A tryptophan on a strand is the landmark of this site on the target, a carbohydrate binding module family 25 domain-containing protein from Halobacteroidaceae. Polar residues flank it, and a short helix lies nearby. The binder is a helical minibinder of 72 residues.

Target sequence: MDDAKIEVKPTPITAGEKVTISYNGILAESGAEKVYLHAGIGFNDEWRDVTSIQMKKEDAEKWQAQLKVNTTDRFNFCFKDSAENWDNNQGSNWSFEVHDGQQYN

Starting binder: NAEAQRRNDENIGRNIFERGAKHVRRARAGIEPERNRRKVRKFLRLLARLARESSNGEIYEKQHRRLLAAAA

The two are predicted to dock like this:
């Protein structure tokens, strides 16, 4: 898909383990000076524990953040820049299951 | 909401134009002219793509025309 703008590693996301989120969408393409991962847990239309994490610039148009998701609720996110512009995946955001740390997978 | 999304697109489109216009000025001043001309072409392609794909595509089409004119 030529519109792939994010990468989440590893998938599935395991509660308590590090996950790396990479971003190269519109905010990165437009030359934002700072990009933040804006994330929350729970239903994608009703986020809880919302936080913003400043991402690291890995190259000219790629940003990364590492974090742990400490719950098995869904993990939801979008991105913002330092000028209060947003990339929310055209309103859908990004939403991922978070799995138990057991050997089901 | 629709108003917030439109304002967001306006800000992004204006920012792309302003960065592209800076690269036009640098290229005309002889500062790394090939590199700066490549950046102008990249921003022109980005604006054209956004004009096609965004629900508020007319915002990006306006900025695309502005940058084309600045680069002419």
């Amino acid at each position: 898909m030529d519109d792939a703008k994010i990468e989440v590693k590893p998938t599935p996301i395991t509660a308590g383990e590090k996950v790396t989120i990479s971003y190269n969408g519109i905010l990165a393409e437009s030359g934002a000076e700072k990009v933040y991962l804006h994330a929350g847990i729970g239903f994608n239309d009703e986020w809880r524990d919302v936080t913003s994490i400043q991402m690291k610039k890995e190259d000219a148009e790629k940003w990364q953040a590492q974090l742990k998701v400490n719950t098995t609720d869904r993990f939801n996110f979008c991105f913002k820049d330092s000028a209060e512009n947003w990339d929310n995946n055209q309103g859908s955001n990004w939403s991922f299951e978070v799995h138990d740390g057991q050997q089901y997978n | 909401n629709a108003e917030a999304q439109r304002r967001n697109d306006e800000n992004i489109g204006r920012n792309i134009f302003e960065r592209g216009a800076k690269h036009v000025r640098r290229a005309r001043a002889g500062i790394e002219p090939e590199r700066n001309r490549r950046k102008v072409r990249k921003f022109l392609r980005l604006l054209a793509r956004l004009a096609r794909e965004s629900s508020n595509g007319e915002i990006y089409e306006k900025q695309h025309r502005r940058l084309l004119a600045a680069a002419a």

On the binder's first helix, Asn8 hydrogen-bonds to the backbone of target Trp86, while Ile12, Ile16 and Arg19 meet target Ile26, Ser30 and Gly31, respectively. On its second helix, Lys42 and Arg49 form salt bridges, and Leu46 and Leu50 rest against the target's helix.

Each variant is compared with the template, the best design so far. Structures and effects are all computed rather than measured, with each effect drawn from a comparison of modelled interfaces.

## Variant 1

Q: What happens when the binder has tyrosine in place of Ile12 and asparagine in place of Arg49?

A: Predicted binding is weaker. In the template, Ile12 sits against target Ile26 and Asn85, and Arg49 pairs with target Glu29, a salt bridge that neutral asparagine cannot make. The variant has no reliable pose, and either swap could be responsible.

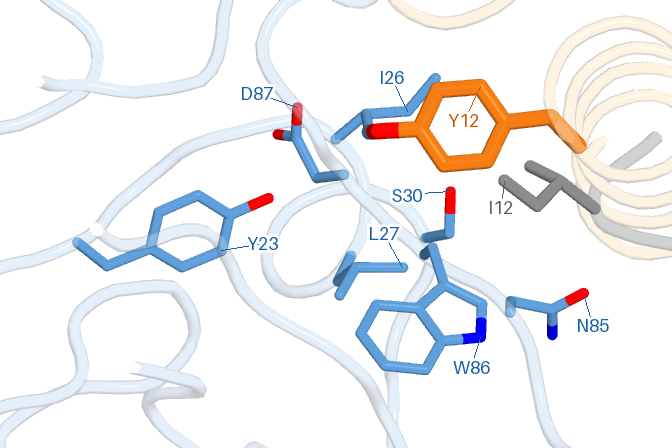
Tyrosine in place of Ile12 near target Ile26 and Asn85, with the old side chain gray, the new one orange and target residues blue. Only one of the repeated predictions is pictured each time, with dashes for its possible hydrogen bonds; the text counts only contacts that most of the models share.

## Variant 2

Q: What follows from glutamine in place of Asn11 and alanine in place of Lys42?

A: Predicted affinity falls. Asn11 only grazes target Asn85, whereas Lys42 forms a salt bridge with target Glu61. Losing that charge pair is a plausible cause, though the swaps are not separated and the new pose is uncertain.

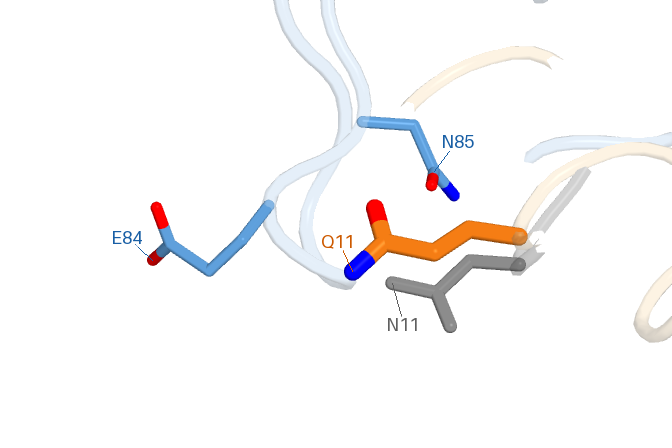
Glutamine in place of Asn11, beside target Glu84 and Asn85.

## Variant 3

Q: How does the binder fare with valine in place of Ile12 and glutamate in place of Arg49?

A: The predicted effect is negative. Valine offers target Ile26 less nonpolar surface, and glutamate could repel target Glu29. Both explanations are inferences, since the variant cannot be placed with confidence.

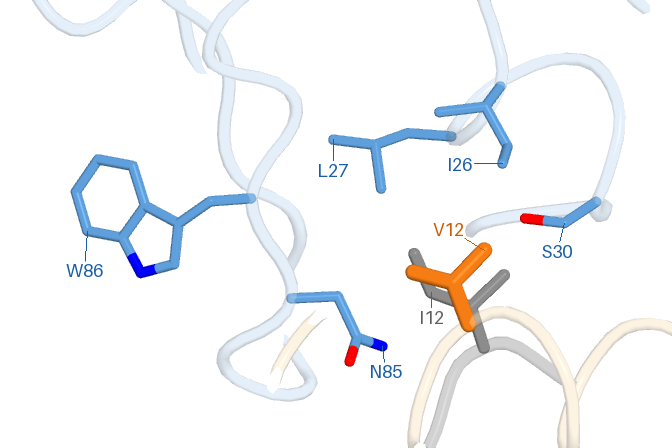
Valine in place of Ile12, near target Ile26 and Asn85.

## Variant 4

Q: What about histidine in place of Asn8 and leucine in place of Arg19?

A: This pair is expected to hurt. Both original residues hydrogen-bond to the target's backbone, at Trp86 and Gly31. The new contacts are unresolved, but leucine's side chain cannot form such a bond, and histidine may not match asparagine's geometry.

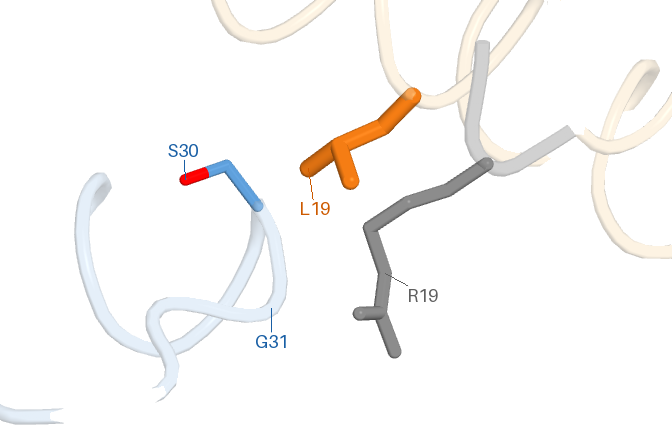
Leucine in place of Arg19, beside target Ser30 and Gly31.

## Variant 5

Q: What does arginine in place of Asn11 do alone?

A: Predicted affinity is about the same, so the starting design remains the template. Asn11 has only marginal contact with target Asn85, so there may be little to lose. Arginine reaches farther, but no dependable pose shows it finding a partner.

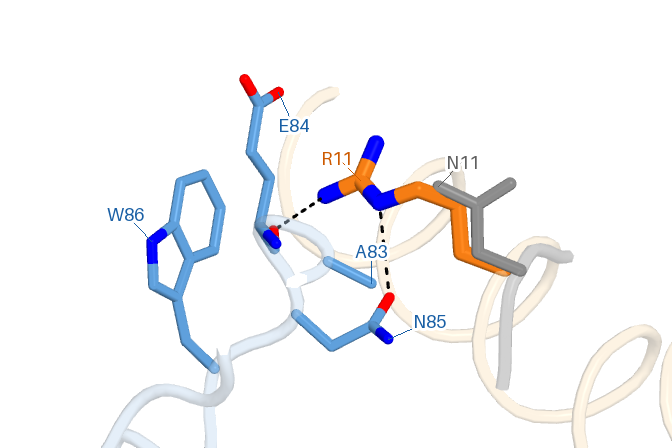
Arginine in place of Asn11, near target Glu84 and Asn85.

## Variant 6

Q: What is the effect of threonine in place of Arg19 and glutamine in place of Leu46?

A: Predicted affinity decreases. Threonine is probably too short to keep arginine's bond to target Gly31, and glutamine puts a polar group where leucine leans on target Glu29. With the pose uncertain, neither cause can be confirmed.

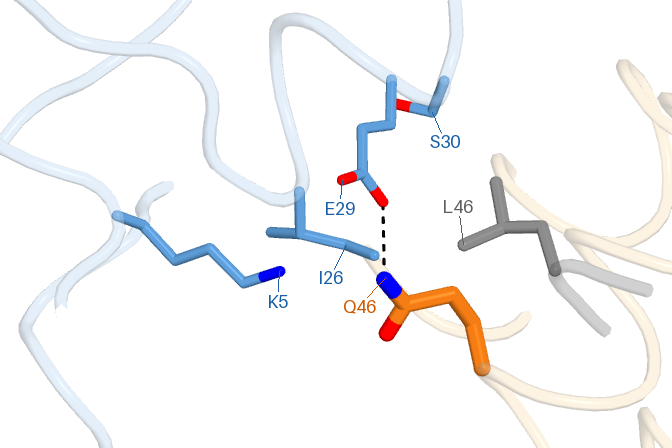
Glutamine in place of Leu46, near target Ile26, Glu29 and Ser30.

## Variant 7

Q: What comes of proline in place of Ser55, in a binder loop?

A: Predicted binding is stronger, and this variant becomes the template. Neither residue holds a steady contact with the target, but elsewhere binder Phe43 now settles against target Ser30. Proline restricts the backbone and may help position the second helix, although local contacts do not explain the gain.

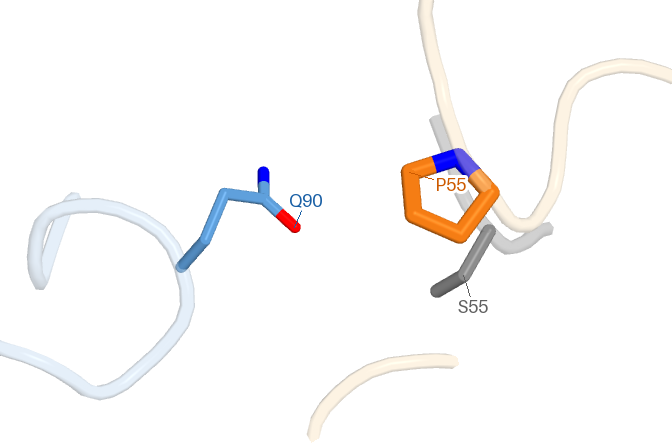
Proline in place of Ser55, with target Gln90.

## Variant 8

Q: How does this template respond to arginine in place of Asn11 and phenylalanine in place of Ile12?

A: Predicted affinity rises, and both swaps are carried forward. Arg11 lies along target Glu84 and Asn85 and hydrogen-bonds to the Glu84 backbone. Phe12 keeps isoleucine's contacts with target Ile26 and Asn85, adds Leu27 and Ser30, and bonds to Asn85 through its own backbone. Binder Arg19 trades its packing against target Ser30 and Gly31 for a hydrogen bond to Ser30, which binder Leu46 now also touches.

The larger ring plausibly fills this partly nonpolar patch better. Arginine alone makes little difference on the earlier template, but phenylalanine is never tried alone, so the credit stays with the pair.

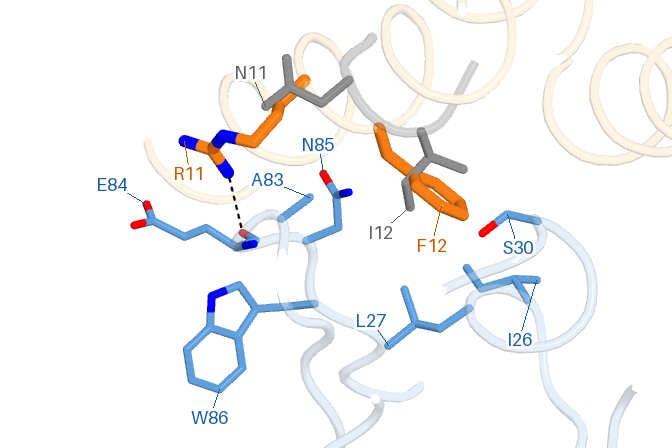
Phenylalanine in place of Ile12 and arginine in place of Asn11, among target Ile26, Leu27, Ser30, Glu84 and Asn85.

## Variant 9

Q: What happens with isoleucine in place of Arg49, on the second helix?

A: Predicted binding is much weaker. Arg49 pairs with target Glu29 despite the nearby positive charge of target Lys5, while isoleucine makes no lasting contact. The salt bridge appears to outweigh that repulsion, consistent with variants 1 and 3.

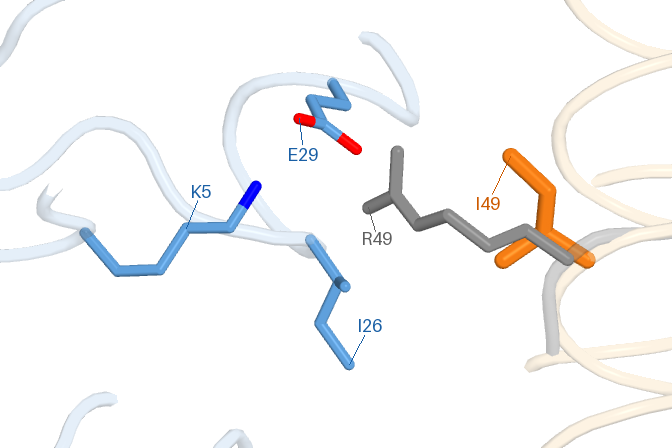
Isoleucine in place of Arg49, near target Lys5, Ile26 and Glu29.

## Variant 10

Q: What does threonine in place of Arg11 do?

A: Predicted affinity falls sharply. No trustworthy pose remains, and short, branched threonine probably cannot reach the backbone of target Glu84. This single swap shows that Arg11 matters in the present template, so its neutral result in variant 5 suggests a dependence on its surroundings.

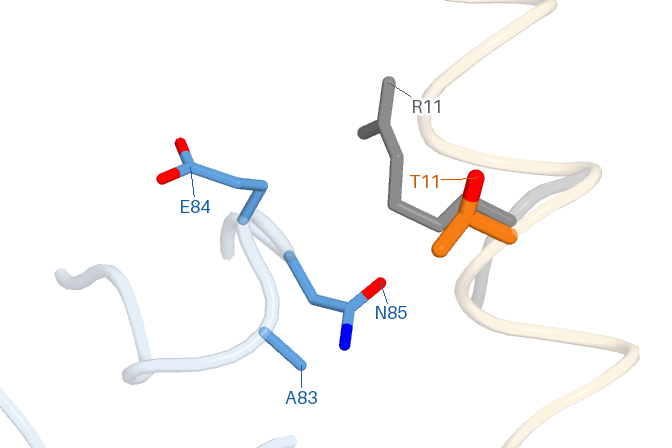
Threonine in place of Arg11, beside target Ala83, Glu84 and Asn85.

## Variant 11

Q: What follows from isoleucine in place of Asn8 and tyrosine in place of Leu46?

A: The predicted effect is strongly negative. Isoleucine lacks the amide suited to bonding with the backbone of target Trp86, and tyrosine may be too bulky where leucine meets target Glu29 and Ser30. Either could account for the loss of a well-defined pose.

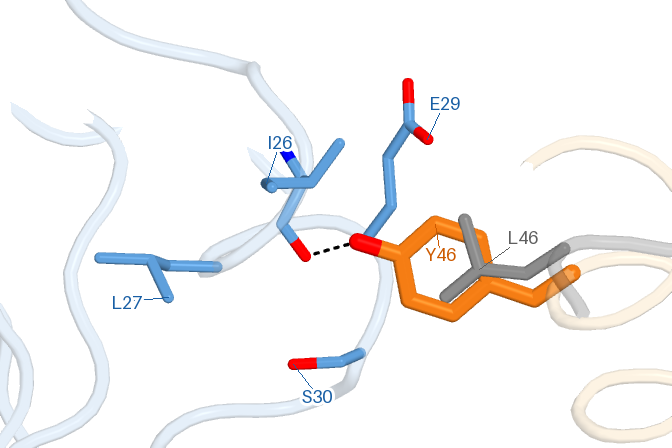
Tyrosine in place of Leu46, near target Ile26, Glu29 and Ser30.

## Variant 12

Q: How about tyrosine in place of Phe12 and histidine in place of Arg19?

A: Predicted affinity decreases greatly. Tyrosine could push a hydroxyl toward nonpolar target Ile26 and Leu27, while histidine may fall short of arginine's hydrogen bonds to target Ser30. The new pose is too uncertain to tell these possibilities apart.

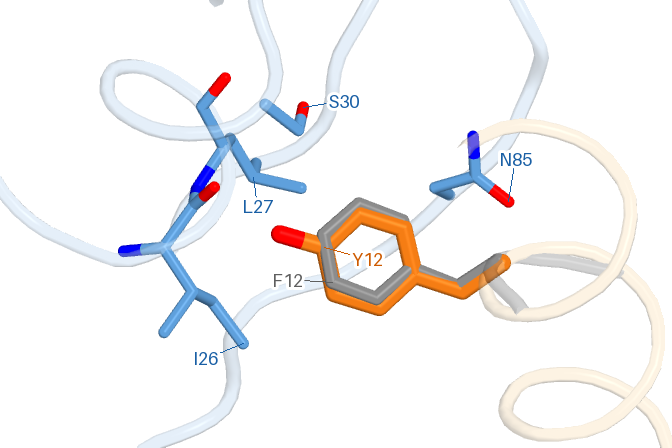
Tyrosine in place of Phe12, laid onto the template's pose near target Ile26, Leu27, Ser30 and Asn85.

## Variant 13

Q: What comes of leucine in place of Phe43 and lysine in place of Glu53, both on the second helix?

A: Together they are expected to help, and both enter the template. Leucine rests on target Ser30 as phenylalanine does, and lysine, like glutamate, only brushes target Gln90. These unchanged contacts neither explain the gain nor single out one swap.

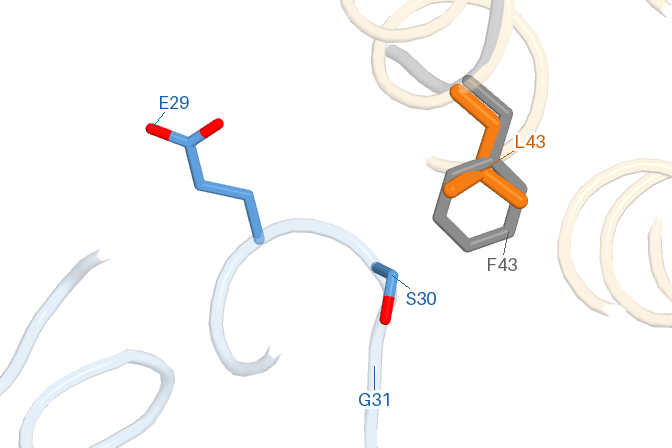
Leucine in place of Phe43, beside target Glu29, Ser30 and Gly31.

## Variant 14

Q: What is the effect of leucine in place of Glu10, on the first helix?

A: Predicted binding is essentially unchanged, and the swap is not kept. Neither side chain steadily engages the target, which probably explains the tolerance. Binder Lys42 gains some packing against target Glu61, without evident benefit.

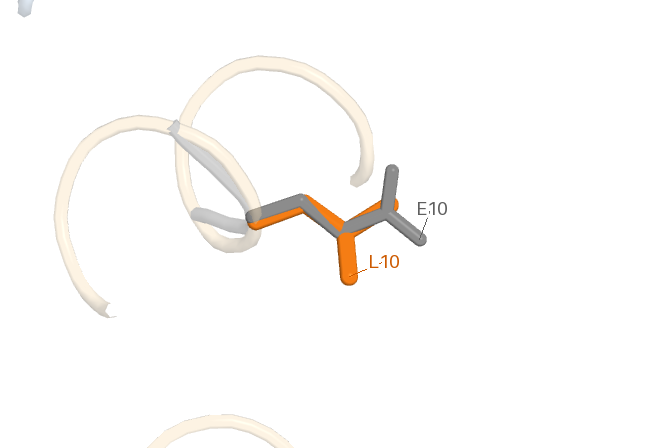
Leucine in place of Glu10, with no target residue close enough to draw.

## Variant 15

Q: How does the binder fare with valine in place of Asn8 and threonine in place of Arg19?

A: Predicted affinity falls steeply. The template's residues hydrogen-bond to target Trp86 and Ser30, on separate parts of the site. Valine has no polar group and threonine little reach, so both anchors may be lost, though no reliable pose confirms it.

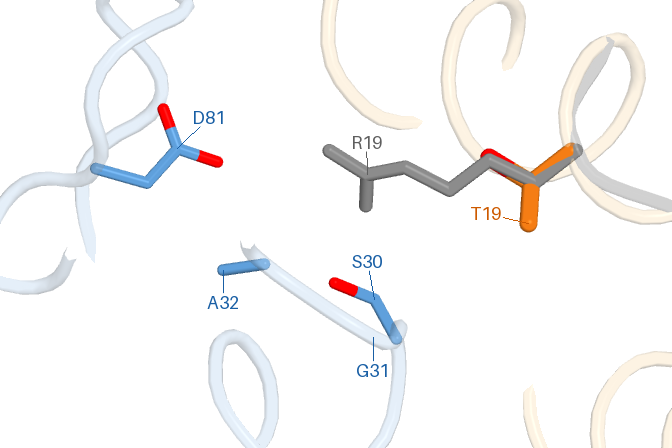
Threonine in place of Arg19, laid onto the template's pose near target Ser30 and Gly31.

## Variant 16

Q: What happens with glutamine in place of Arg11 and tryptophan in place of Phe12?

A: The pair is expected to hurt badly. Glutamine may miss arginine's bond to target Glu84, and tryptophan may overfill the space phenylalanine occupies between the target's helix and Asn85. The binder's placement is uncertain, and neither swap is isolated.

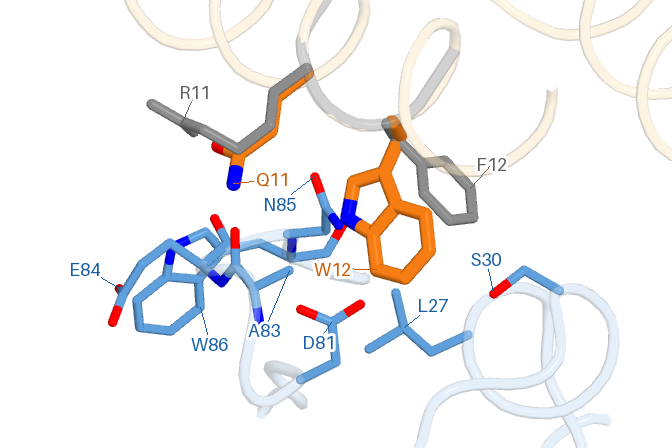
Tryptophan in place of Phe12 and glutamine in place of Arg11, laid onto the template's pose near target Leu27, Glu84 and Asn85.

## Variant 17

Q: What about methionine in place of Arg11 and isoleucine in place of Asn15?

A: Predicted binding is far weaker. The pose shifts: Met11 merely skims target Trp86 instead of bonding to Glu84, and Ile15 touches target Asn85 without asparagine's hydrogen bond. Binder Asn8 loses its hold on target Trp86, and binder Gln5 exchanges a bond to target Asn88 for contact with Gln90. Nonpolar contact seems a poor substitute for hydrogen bonds along this strand.

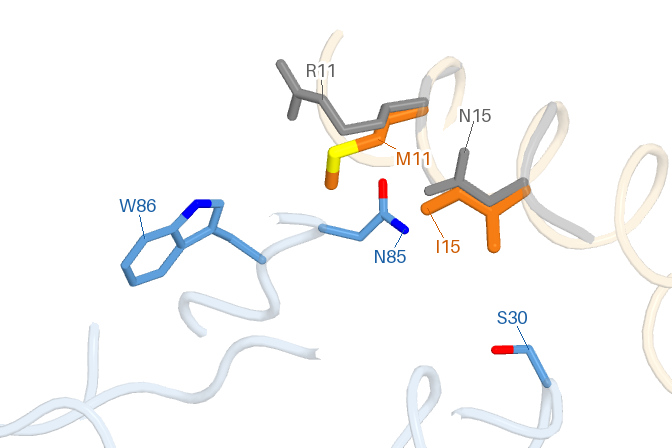
Methionine in place of Arg11 and isoleucine in place of Asn15 near target Ser30, Asn85 and Trp86, with the old binder laid onto the new pose.

## Variant 18

Q: What follows from phenylalanine in place of Gln5 and alanine in place of Leu50?

A: There is a large decrease in predicted affinity. Gln5's hydrogen bond to target Asn88 gives way to glancing contacts with Asn88 and Gly91, and alanine loses leucine's contact with target Ile26. Either loss, or both, could be the cause.

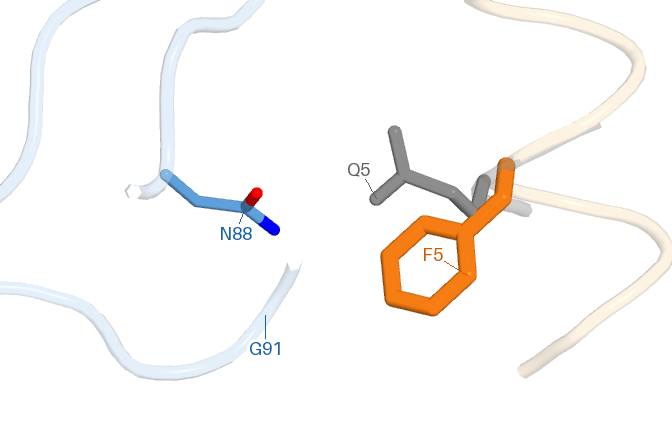
Phenylalanine in place of Gln5, near target Asn88 and Gly91.

## What the target wants

The best design is variant 13, whose modelled interface is confident and whose predicted binding is far stronger than the start's. It carries Arg11, Phe12, Leu43, Lys53 and Pro55.

Final binder: NAEAQRRNDERFGRNIFERGAKHVRRARAGIEPERNRRKVRKLLRLLARLARKSPNGEIYEKQHRRLLAAAA

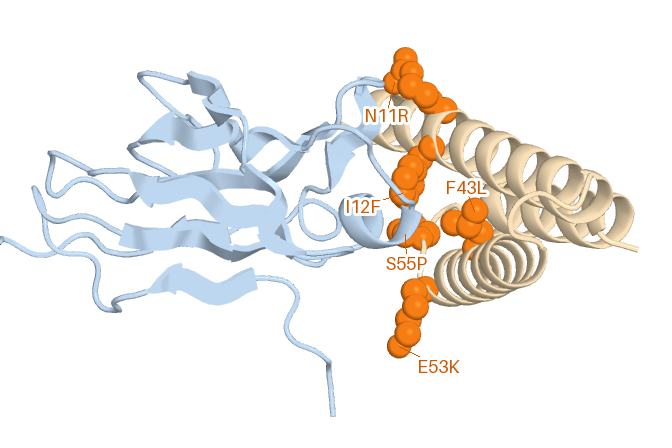
The final complex, with the target pale blue, the binder pale orange and side chains that differ from the start as orange spheres.

On the binder's first helix, the predictions favor Phe12 against target Ile26, Leu27, Ser30 and Asn85, with Ile16 alongside and hydrogen-bonding side chains around them. Binder Gln5, Asn8, Arg11, Asn15 and Arg19 bond to target Asn88, Trp86, Glu84, Asn85 and Ser30, respectively.

On the second helix, they favor leucines at 43, 46 and 50 against the target's helix, and positive charges at 42 and 49 facing target Glu61 and Glu29. Proline is favored at loop position 55. Single swaps support Arg11, Arg49 and Pro55, while the other preferences rest on paired swaps or modelled contacts.

The predictions argue against shortening the interface arginines, replacing hydrogen-bonding side chains with nonpolar ones, or removing either salt bridge. Less directly, they also disfavor valine, tyrosine or tryptophan at binder position 12, glutamine or tyrosine at 46, and alanine at 50.